User: What surface does this binder cover? The target is a chorismate mutase from Chloroflexota, possibly just one domain of it, and the binder is an 82-residue minibinder.

Target: MKPPAHSDPALALDALRTRIDEIDRRLVDLLNERARASLEIGLLKAEDRGKVYVPEREVMVYSNILSANRGPLPDNSLKNIYDHIIAESRALQHARKPGDR

Starting binder: SRSLKNLTPAEKEQLMREFAAKLKLQKIFEEEIATGKGGPDTEERLEIAKEMYEAPKEKVEKEVGKKEADEAIREAEEEAAQ

The predicted pose of the binder on its target:
Amino acid sequence: MKPPAHSDPALALDALRTRIDEIDRRLVDLLNERARASLEIGLLKAEDRGKVYVPEREVMVYSNILSANRGPLPDNSLKNIYDHIIAESRALQHARKPGDR
Amino acid sequence: SRSLKNLTPAEKEQLMREFAAKLKLQKIFEEEIATGKGGPDTEERLEIAKEMYEAPKEKVEKEVGKKEADEAIREAEEEAAQ
Repeated sequence: MKPPAHSDPALALDALRTRIDEIDRRLVDLLNERARASLEIGLLKAEDRGKVYVPEREVMVYSNILSANRGPLPDNSLKNIYDHIIAESRALQHARKPGDR
Repeated sequence: SRSLKNLTPAEKEQLMREFAAKLKLQKIFEEEIATGKGGPDTEERLEIAKEMYEAPKEKVEKEVGKKEADEAIREAEEEAAQ
């Protein structure tokens, strides 16, 4: 029997921080997986010449994440996070195009 | 005759959650505009969200009835107000 640090808040805090650190590694992996998919989409659009896309897709992404959200993160907080995720994906795609500034 | 009339309770709940998400998103964009937090794209995003909401709303009303669609809208508005 190994009860958690029932009498020592510092040990309980350390355990929660370790758990957050592990979650953060998974988040980084997922964000980079998402970024790779976004770059592949950008390459396909470059081959398709001049197809500029997609305020509708971005609104769909926001709708999808709100539909999936079961908390405790509030909807507007999740949306704010995705504002940054989408902005960084655009910046990454832009930086990879030949001749762009 | 329409596939939406044959939905299971779980499928109806998922449809209503997706419905509610679009309404919540409109409300978020409206609040960003009203408080000055929005950027130049926010008004365009709001208009797109409205269009994405209205087409499914019409389909749901035709398939399951206006009463059920209005109940889902009220529930989504209550959640967004919290």

Advisor: It covers a mostly helical surface. Target P55, V59, M60, Y62 and L66 offer nonpolar patches, bordered by charged residues such as E58, D75, K79 and R90. The binder's first two helices lie against it. All structures and binding outcomes here are computed from models of the complex, not measured. Each candidate is compared with the reference, the best design so far.

User: Binder A21 rests on target L66 and S67, and binder M52 on target V59 and M60. True or false: A21V with M52L strengthens predicted binding.

Advisor: False; predicted binding gets much weaker, and no reliable pose emerges. Both new side chains are branched and may fit poorly, though the pairing hides which matters.

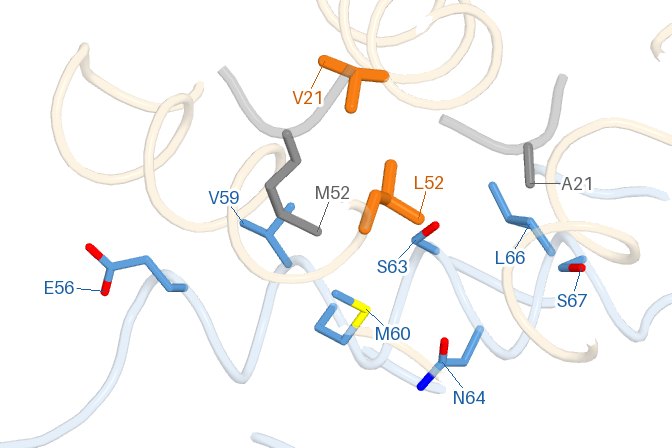
A21V and M52L overlaid on the reference pose near target V59, M60, L66 and S67, with old side chains gray, new ones orange and target residues blue. These views use one predicted model apiece and draw its polar contacts as dashes; the discussion ignores those that don't recur across predictions.

User: Binder F29 touches target K79. Binder R45 forms a salt bridge with target E58, lies against V59 and sits near the like-charged R90. Is F29E with R45D an upgrade or a downgrade?

Advisor: A large predicted downgrade, with no dependable pose. Aspartate may repel target E58, and glutamate gives up the ring's nonpolar surface. Either could be responsible.

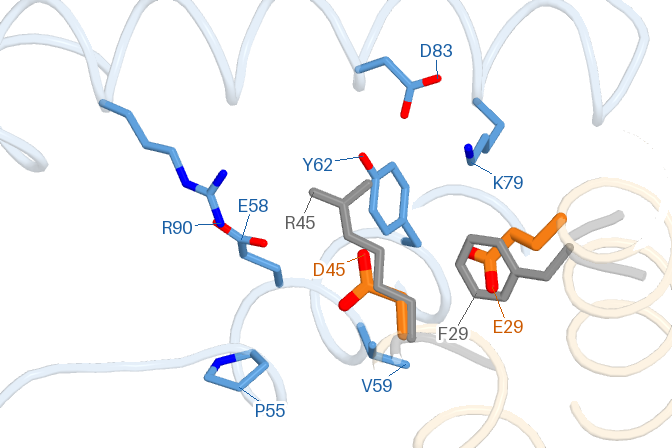
F29E and R45D overlaid on the reference pose near target E58, V59, K79 and R90.

User: Binder K22 grazes target S63, and binder D41 pairs with target R90. Classify predicted binding with K22A and D41F as increased, decreased or unchanged.

Advisor: Decreased, and the model cannot place the binder with confidence. Phenylalanine cannot keep the salt bridge, but the loss of the lysine could also contribute.

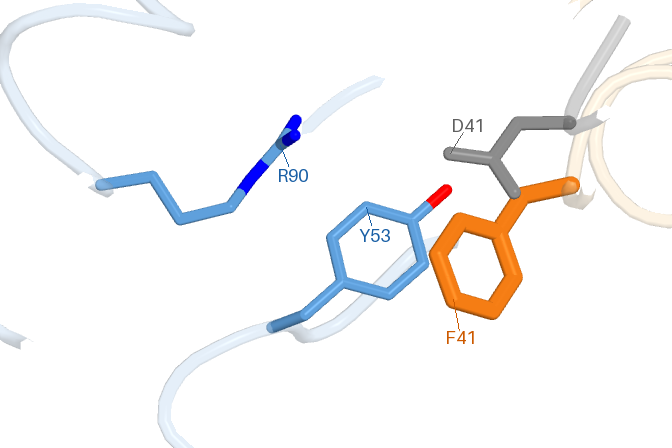
D41F near target Y53 and R90.

User: Binder M52 lies on target V59 and M60. What happens if we go with M52Q alone?

Advisor: Nothing really; predicted binding is roughly unchanged. Glutamine hydrogen-bonds to the backbone of target E56, perhaps offsetting the lost nonpolar packing. The starting design remains the reference.

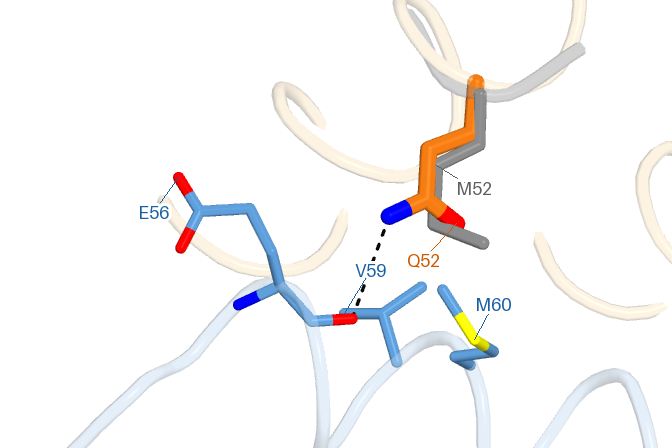
M52Q beside target E56, V59 and M60.

User: Binder A21 meets target L66 and S67, while binder L25 nestles against target Y62, S63 and L66. True or false: A21I with L25N strengthens predicted binding.

Advisor: False; it is predicted to weaken sharply, leaving no trustworthy pose. Isoleucine may crowd a close approach, while asparagine puts a polar group on a largely nonpolar patch.

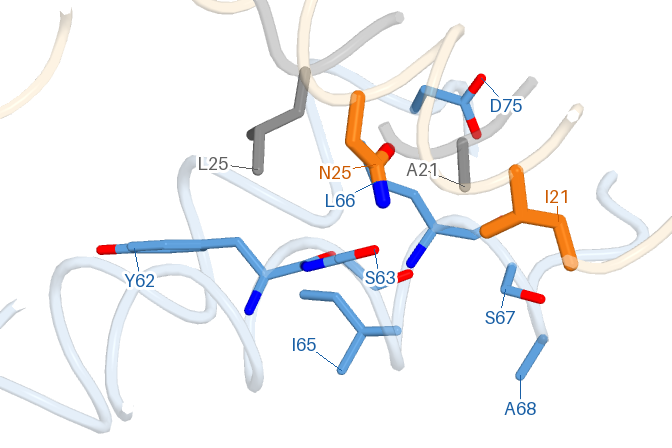
A21I and L25N overlaid on the reference pose near target Y62, S63, L66 and S67.

User: Binder E18 only brushes target S67, and binder L25 contacts target Y62, S63 and L66. Is E18P with L25M an upgrade or a downgrade?

Advisor: A predicted downgrade, with an uncertain pose. Proline lacks the backbone hydrogen a helix needs and may distort the first helix, so this says little about methionine itself.

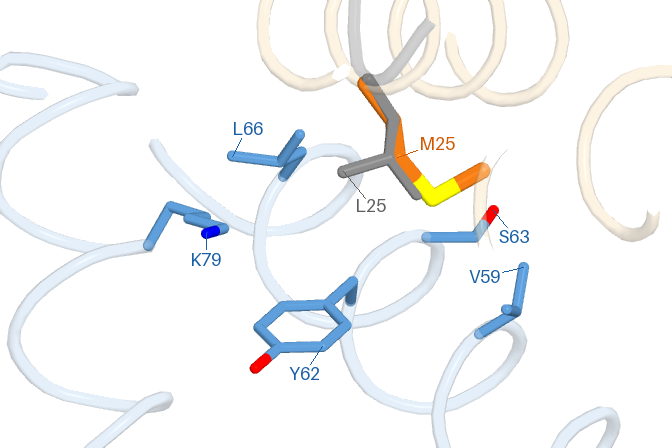
L25M among target V59, Y62, S63, L66 and K79.

User: Binder E13 has no steady target contact. Binder R45 pairs with target E58, touches V59 and lies near R90. How would you classify the effect of E13D with R45L?

Advisor: Predicted binding is increased, and this candidate becomes the reference. Binder L45 packs against target P55, E58 and V59, while D13 still makes no steady contact. Binder F29 gains target Y62, and binder D41 loses its salt bridge to target R90. Nonpolar packing and relief of repulsion from R90 plausibly outweigh the lost charge pairs, though neither change is tested alone.

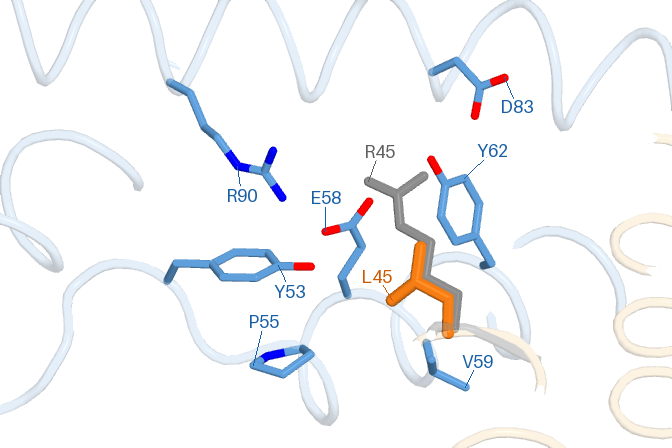
R45L near target P55, E58, V59 and R90.

User: Binder I48 sits on target P55, E56 and V59. What happens with I48W?

Advisor: Predicted binding gets much weaker, and no convincing pose remains. This single change suggests that tryptophan is too bulky for the space isoleucine fills.

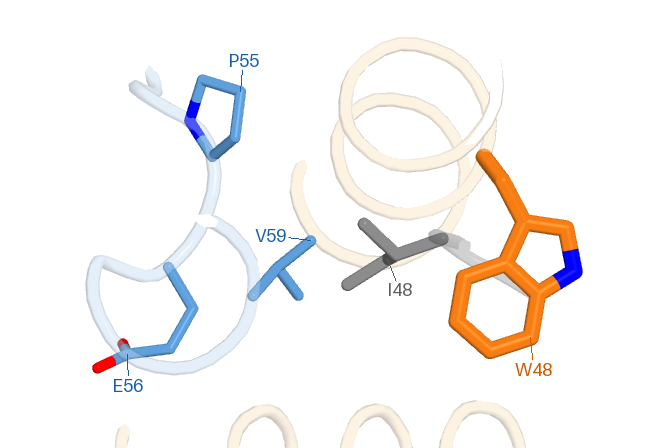
I48W beside target P55, E56 and V59.

User: Binder K22 skims target S63. Binder E32 forms a salt bridge with target K79, close to the like-charged D83. True or false: K22E with E32S strengthens predicted binding.

Advisor: False; predicted binding falls steeply, without a settled pose. Serine cannot supply the charge that pairs with target K79, although the charge reversal at binder position 22 may matter too.

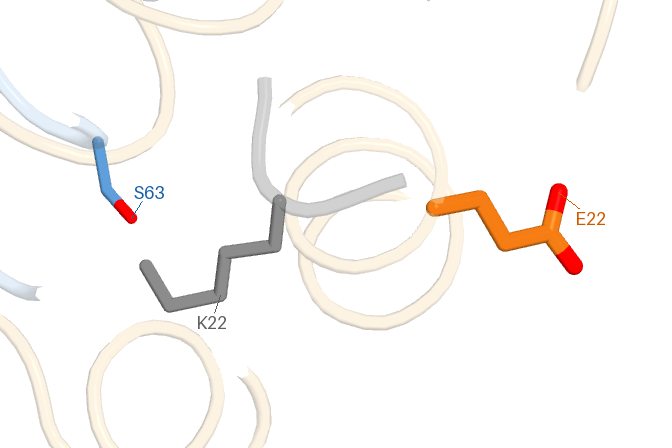
K22E overlaid on the reference pose beside target S63.

User: Binder I28 lies against target D75, N76 and K79, and binder E32 pairs with that same lysine. Is I28T with E32Q an upgrade or a downgrade?

Advisor: A large downgrade in the predictions, with no reliable placement. Threonine offers less nonpolar surface and glutamine has no charge, so two holds around target K79 may loosen together.

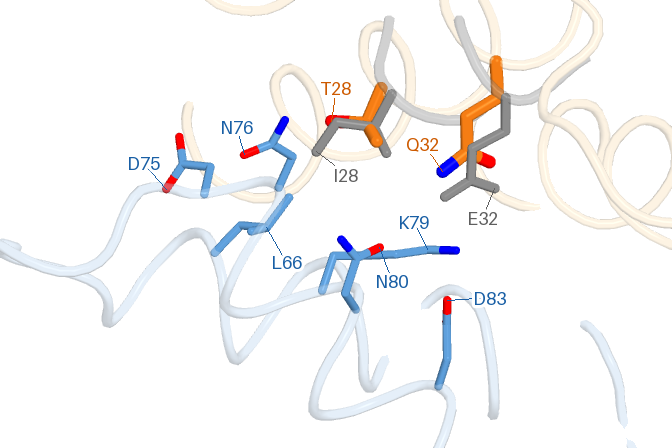
I28T and E32Q overlaid on the reference pose near target D75, N76, K79 and D83.

User: Binder E18 has only a glancing contact with target S67, as binder A49 does with target V59. Is binding increased, decreased or unchanged by E18S with A49W?

Advisor: Greatly decreased, by prediction, and the pose is unresolved. A light contact need not mean spare room: tryptophan may collide with the target or the binder's own helices. Serine's share is unknown.

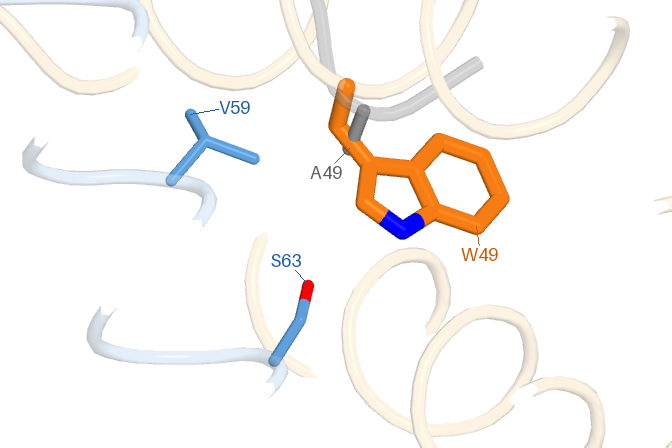
A49W near target V59 and S63.

User: Binder M52 still touches target V59 and M60. What happens if we make M52Q in the present reference?

Advisor: Predicted binding improves, making this the new reference. Glutamine hydrogen-bonds to the backbone of target E56 and this time also packs on V59. A repulsion between binder E79 and target D75 disappears too. Combining the bond with packing may explain why a previously neutral change helps in a design carrying E13D and R45L.

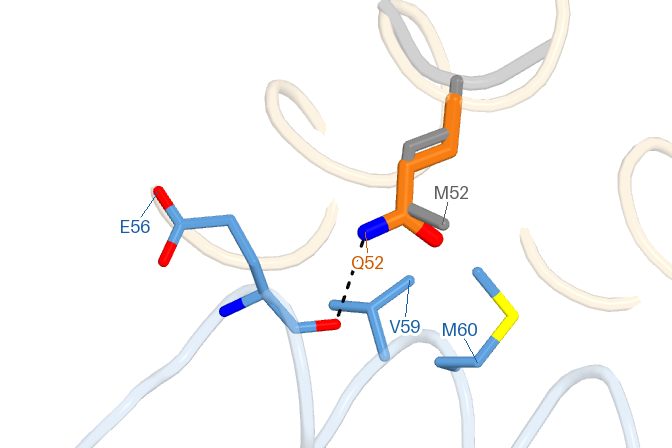
M52Q next to target E56, V59 and M60.

User: Binder F29 contacts target Y62 and K79, and binder Q52 holds the target's E56 backbone and V59. True or false: F29I with Q52F strengthens predicted binding.

Advisor: False; modelled binding is far weaker, with no credible pose. Phenylalanine cannot make glutamine's hydrogen bond, and isoleucine may not reach as far as the ring it replaces.

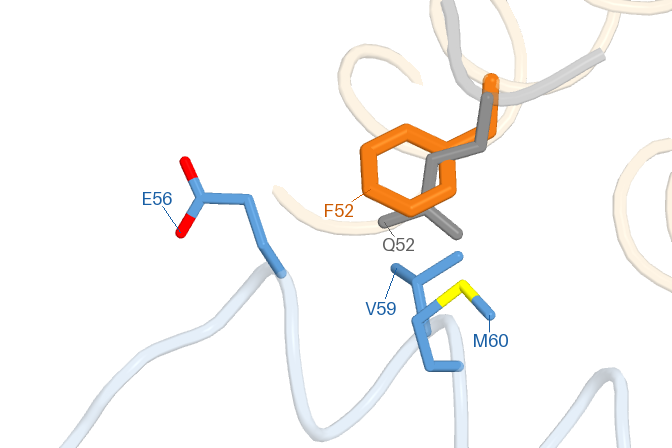
Q52F beside target E56, V59 and M60.

User: With binder Q52 bonded to the target's E56 backbone and touching V59, is Q52V alone an upgrade or a downgrade?

Advisor: A large predicted downgrade, and the binder has no well-defined placement. Methionine also lacks that bond yet is tolerated, so valine's short, branched shape is probably part of the problem.

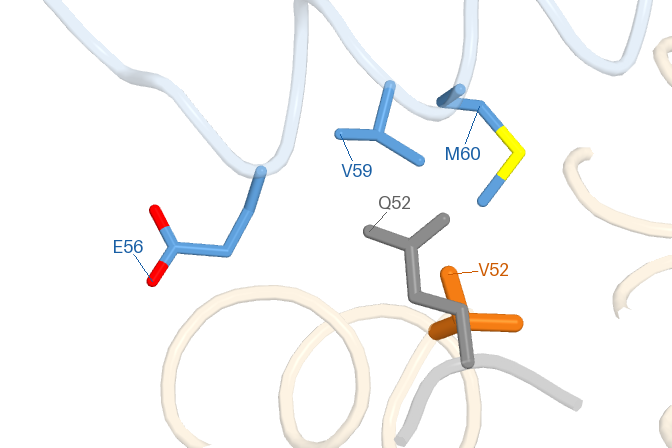
Q52V overlaid on the reference pose near target E56, V59 and M60.

User: Binder K24 forms a salt bridge with target D75, and binder E44 just brushes target P55. How would you classify K24F with E44I?

Advisor: Predicted binding is strongly decreased. Binder F24 packs on target L66, D75, N76 and K79, and binder I44 on P55. Binder D13 gains a salt bridge to target R70, while binder R17 reaches target S67 and the N69 backbone. However, the D75 salt bridge goes, binder I28 loses target N76 and K79, and binder Q52 loses its hydrogen bond. The ring may displace I28 and shift the binder, trading useful contacts for poorer ones.

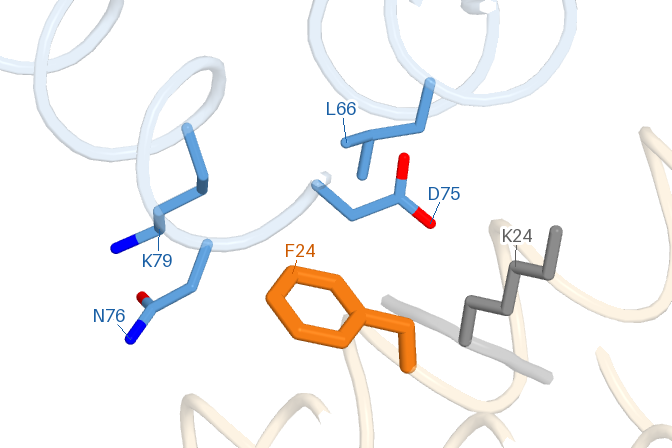
K24F among target L66, D75, N76 and K79.

User: Neither binder P56, in the second helix, nor binder A80, in the third, steadily touches the target. What happens with P56K and A80V?

Advisor: Predicted binding improves, and both changes enter the reference. Neither new residue makes a steady target contact, so the contacts do not explain the gain. An effect on the binder's own fold is possible.

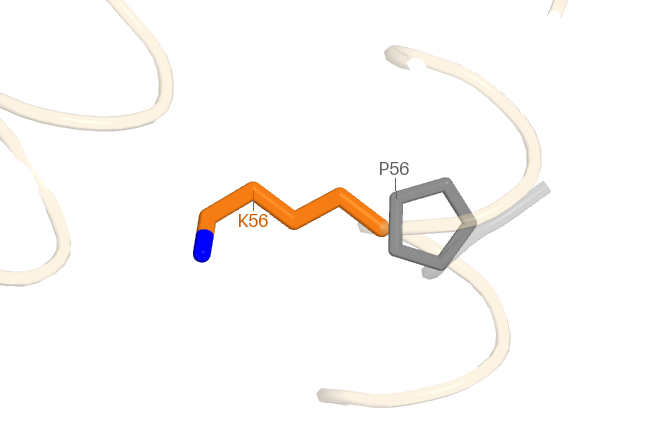
P56K, with no target residue close enough to be drawn.

User: Binder L25 now rests on target Y62, L66 and K79, and binder L45 on target E58 and V59. True or false: L25Q with L45M strengthens predicted binding.

Advisor: False; expected binding drops sharply, and the pose becomes unreliable. Polar glutamine may suit the Y62 and L66 patch poorly, though flexible methionine could also pack less well than leucine.

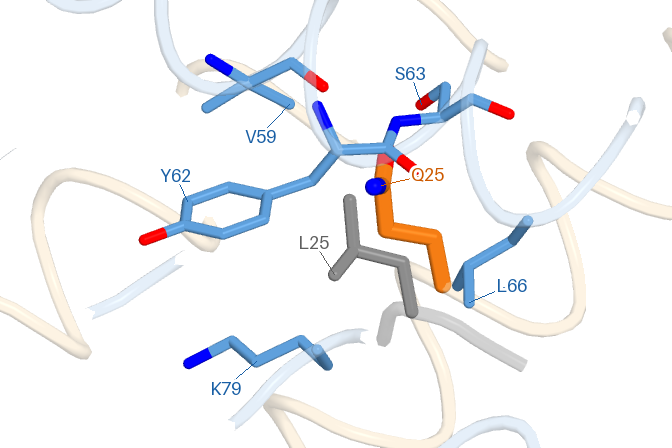
L25Q overlaid on the reference pose near target Y62, S63, L66 and K79.

User: Binder L25 touches target Y62, L66 and K79, and binder E32 pairs with K79 near target D83. Is L25E with E32D an upgrade or a downgrade?

Advisor: A large predicted downgrade. Binder E25 packs on target S63 and hydrogen-bonds to its side chain and backbone, while binder D32 keeps the K79 salt bridge. Binder K22 and E44 gain contact with target S63 and P55, respectively. These additions apparently cannot replace leucine's nonpolar packing, though the shorter aspartate may contribute to the loss.

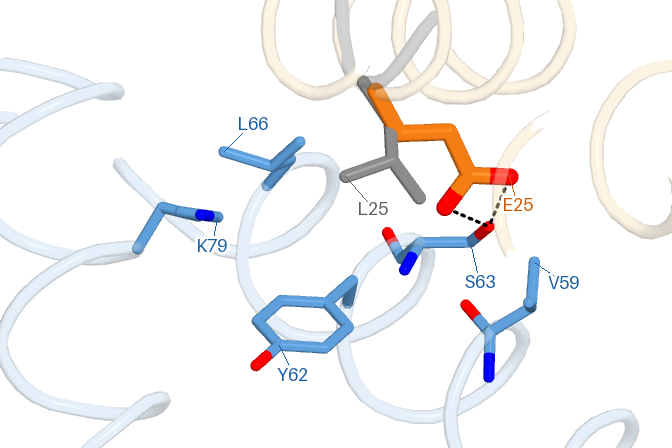
L25E among target Y62, S63, L66 and K79.

User: Binder A21 lies against target L66 and S67, and binder G38, in a loop, has no steady target contact. How would you classify A21G with G38A?

Advisor: Predicted binding is increased, and both changes are kept. Binder G21 only grazes target S63, L66 and S67, and A38 makes no steady contact. Binder K24 gains packing on target L66 and D75, and binder I28 on L66, while binder F29 loses target Y62. Removing the methyl group may let the helix settle closer, but an effect of the loop change cannot be excluded.

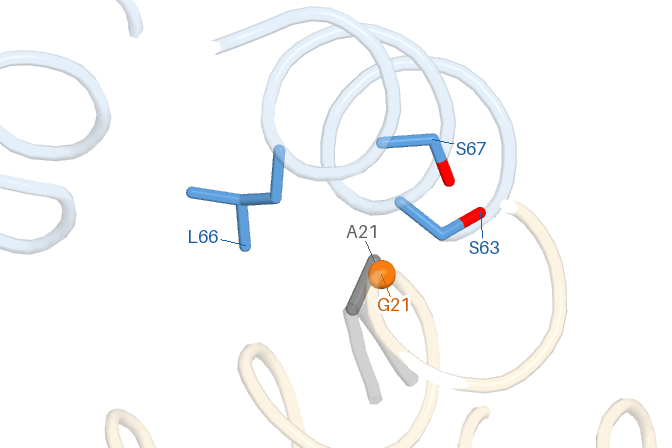
A21G near target S63, L66 and S67.

User: Which design is best overall?

Advisor: The one carrying E13D, A21G, G38A, R45L, M52Q, P56K and A80V. It is predicted to bind far better than the start, with a confidently modelled interface.

Final binder: SRSLKNLTPAEKDQLMREFAGKLKLQKIFEEEIATGKAGPDTEELLEIAKEQYEAKKEKVEKEVGKKEADEAIREAEEEVAQ

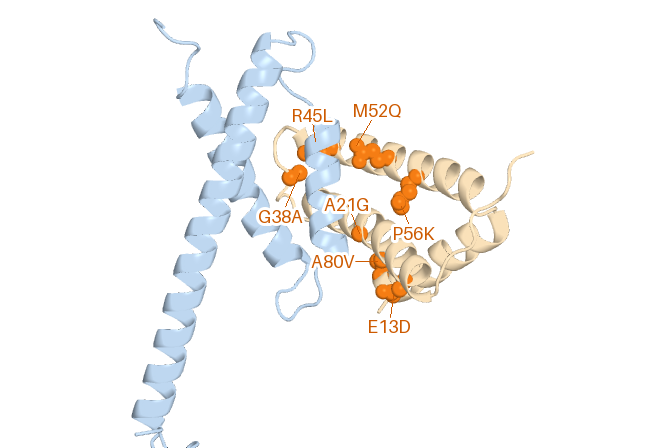
The whole final complex, with the target pale blue, the binder pale orange and side chains that differ from the start as orange spheres.

User: What does this target want from a binder?

Advisor: The predictions favor moderately sized nonpolar side chains at the center. Binder L25 covers target V59, Y62, S63 and L66, and binder I28 covers L66, D75, N76 and K79, with binder F29 also against K79. On the second helix, binder L45 and I48 share target P55 and V59.

Around that center, they favor matched polar partners: binder K24 for target D75, binder E32 for target K79, and binder Q52, long enough to touch target V59 while bonding to the E56 backbone. Binder R17 adds packing on target R70 and a backbone hydrogen bond with S67. Binder position 21 appears to need a very small residue.

The predictions most clearly disfavor tryptophan at binder position 48 and valine at 52, each tested alone. Paired changes also caution against polar residues at 25 or 28, bulk at 21, 24 or 49, proline within the first helix, and removing the charge at 32. Extra contacts do not appear to pay when they come at the expense of the central packing.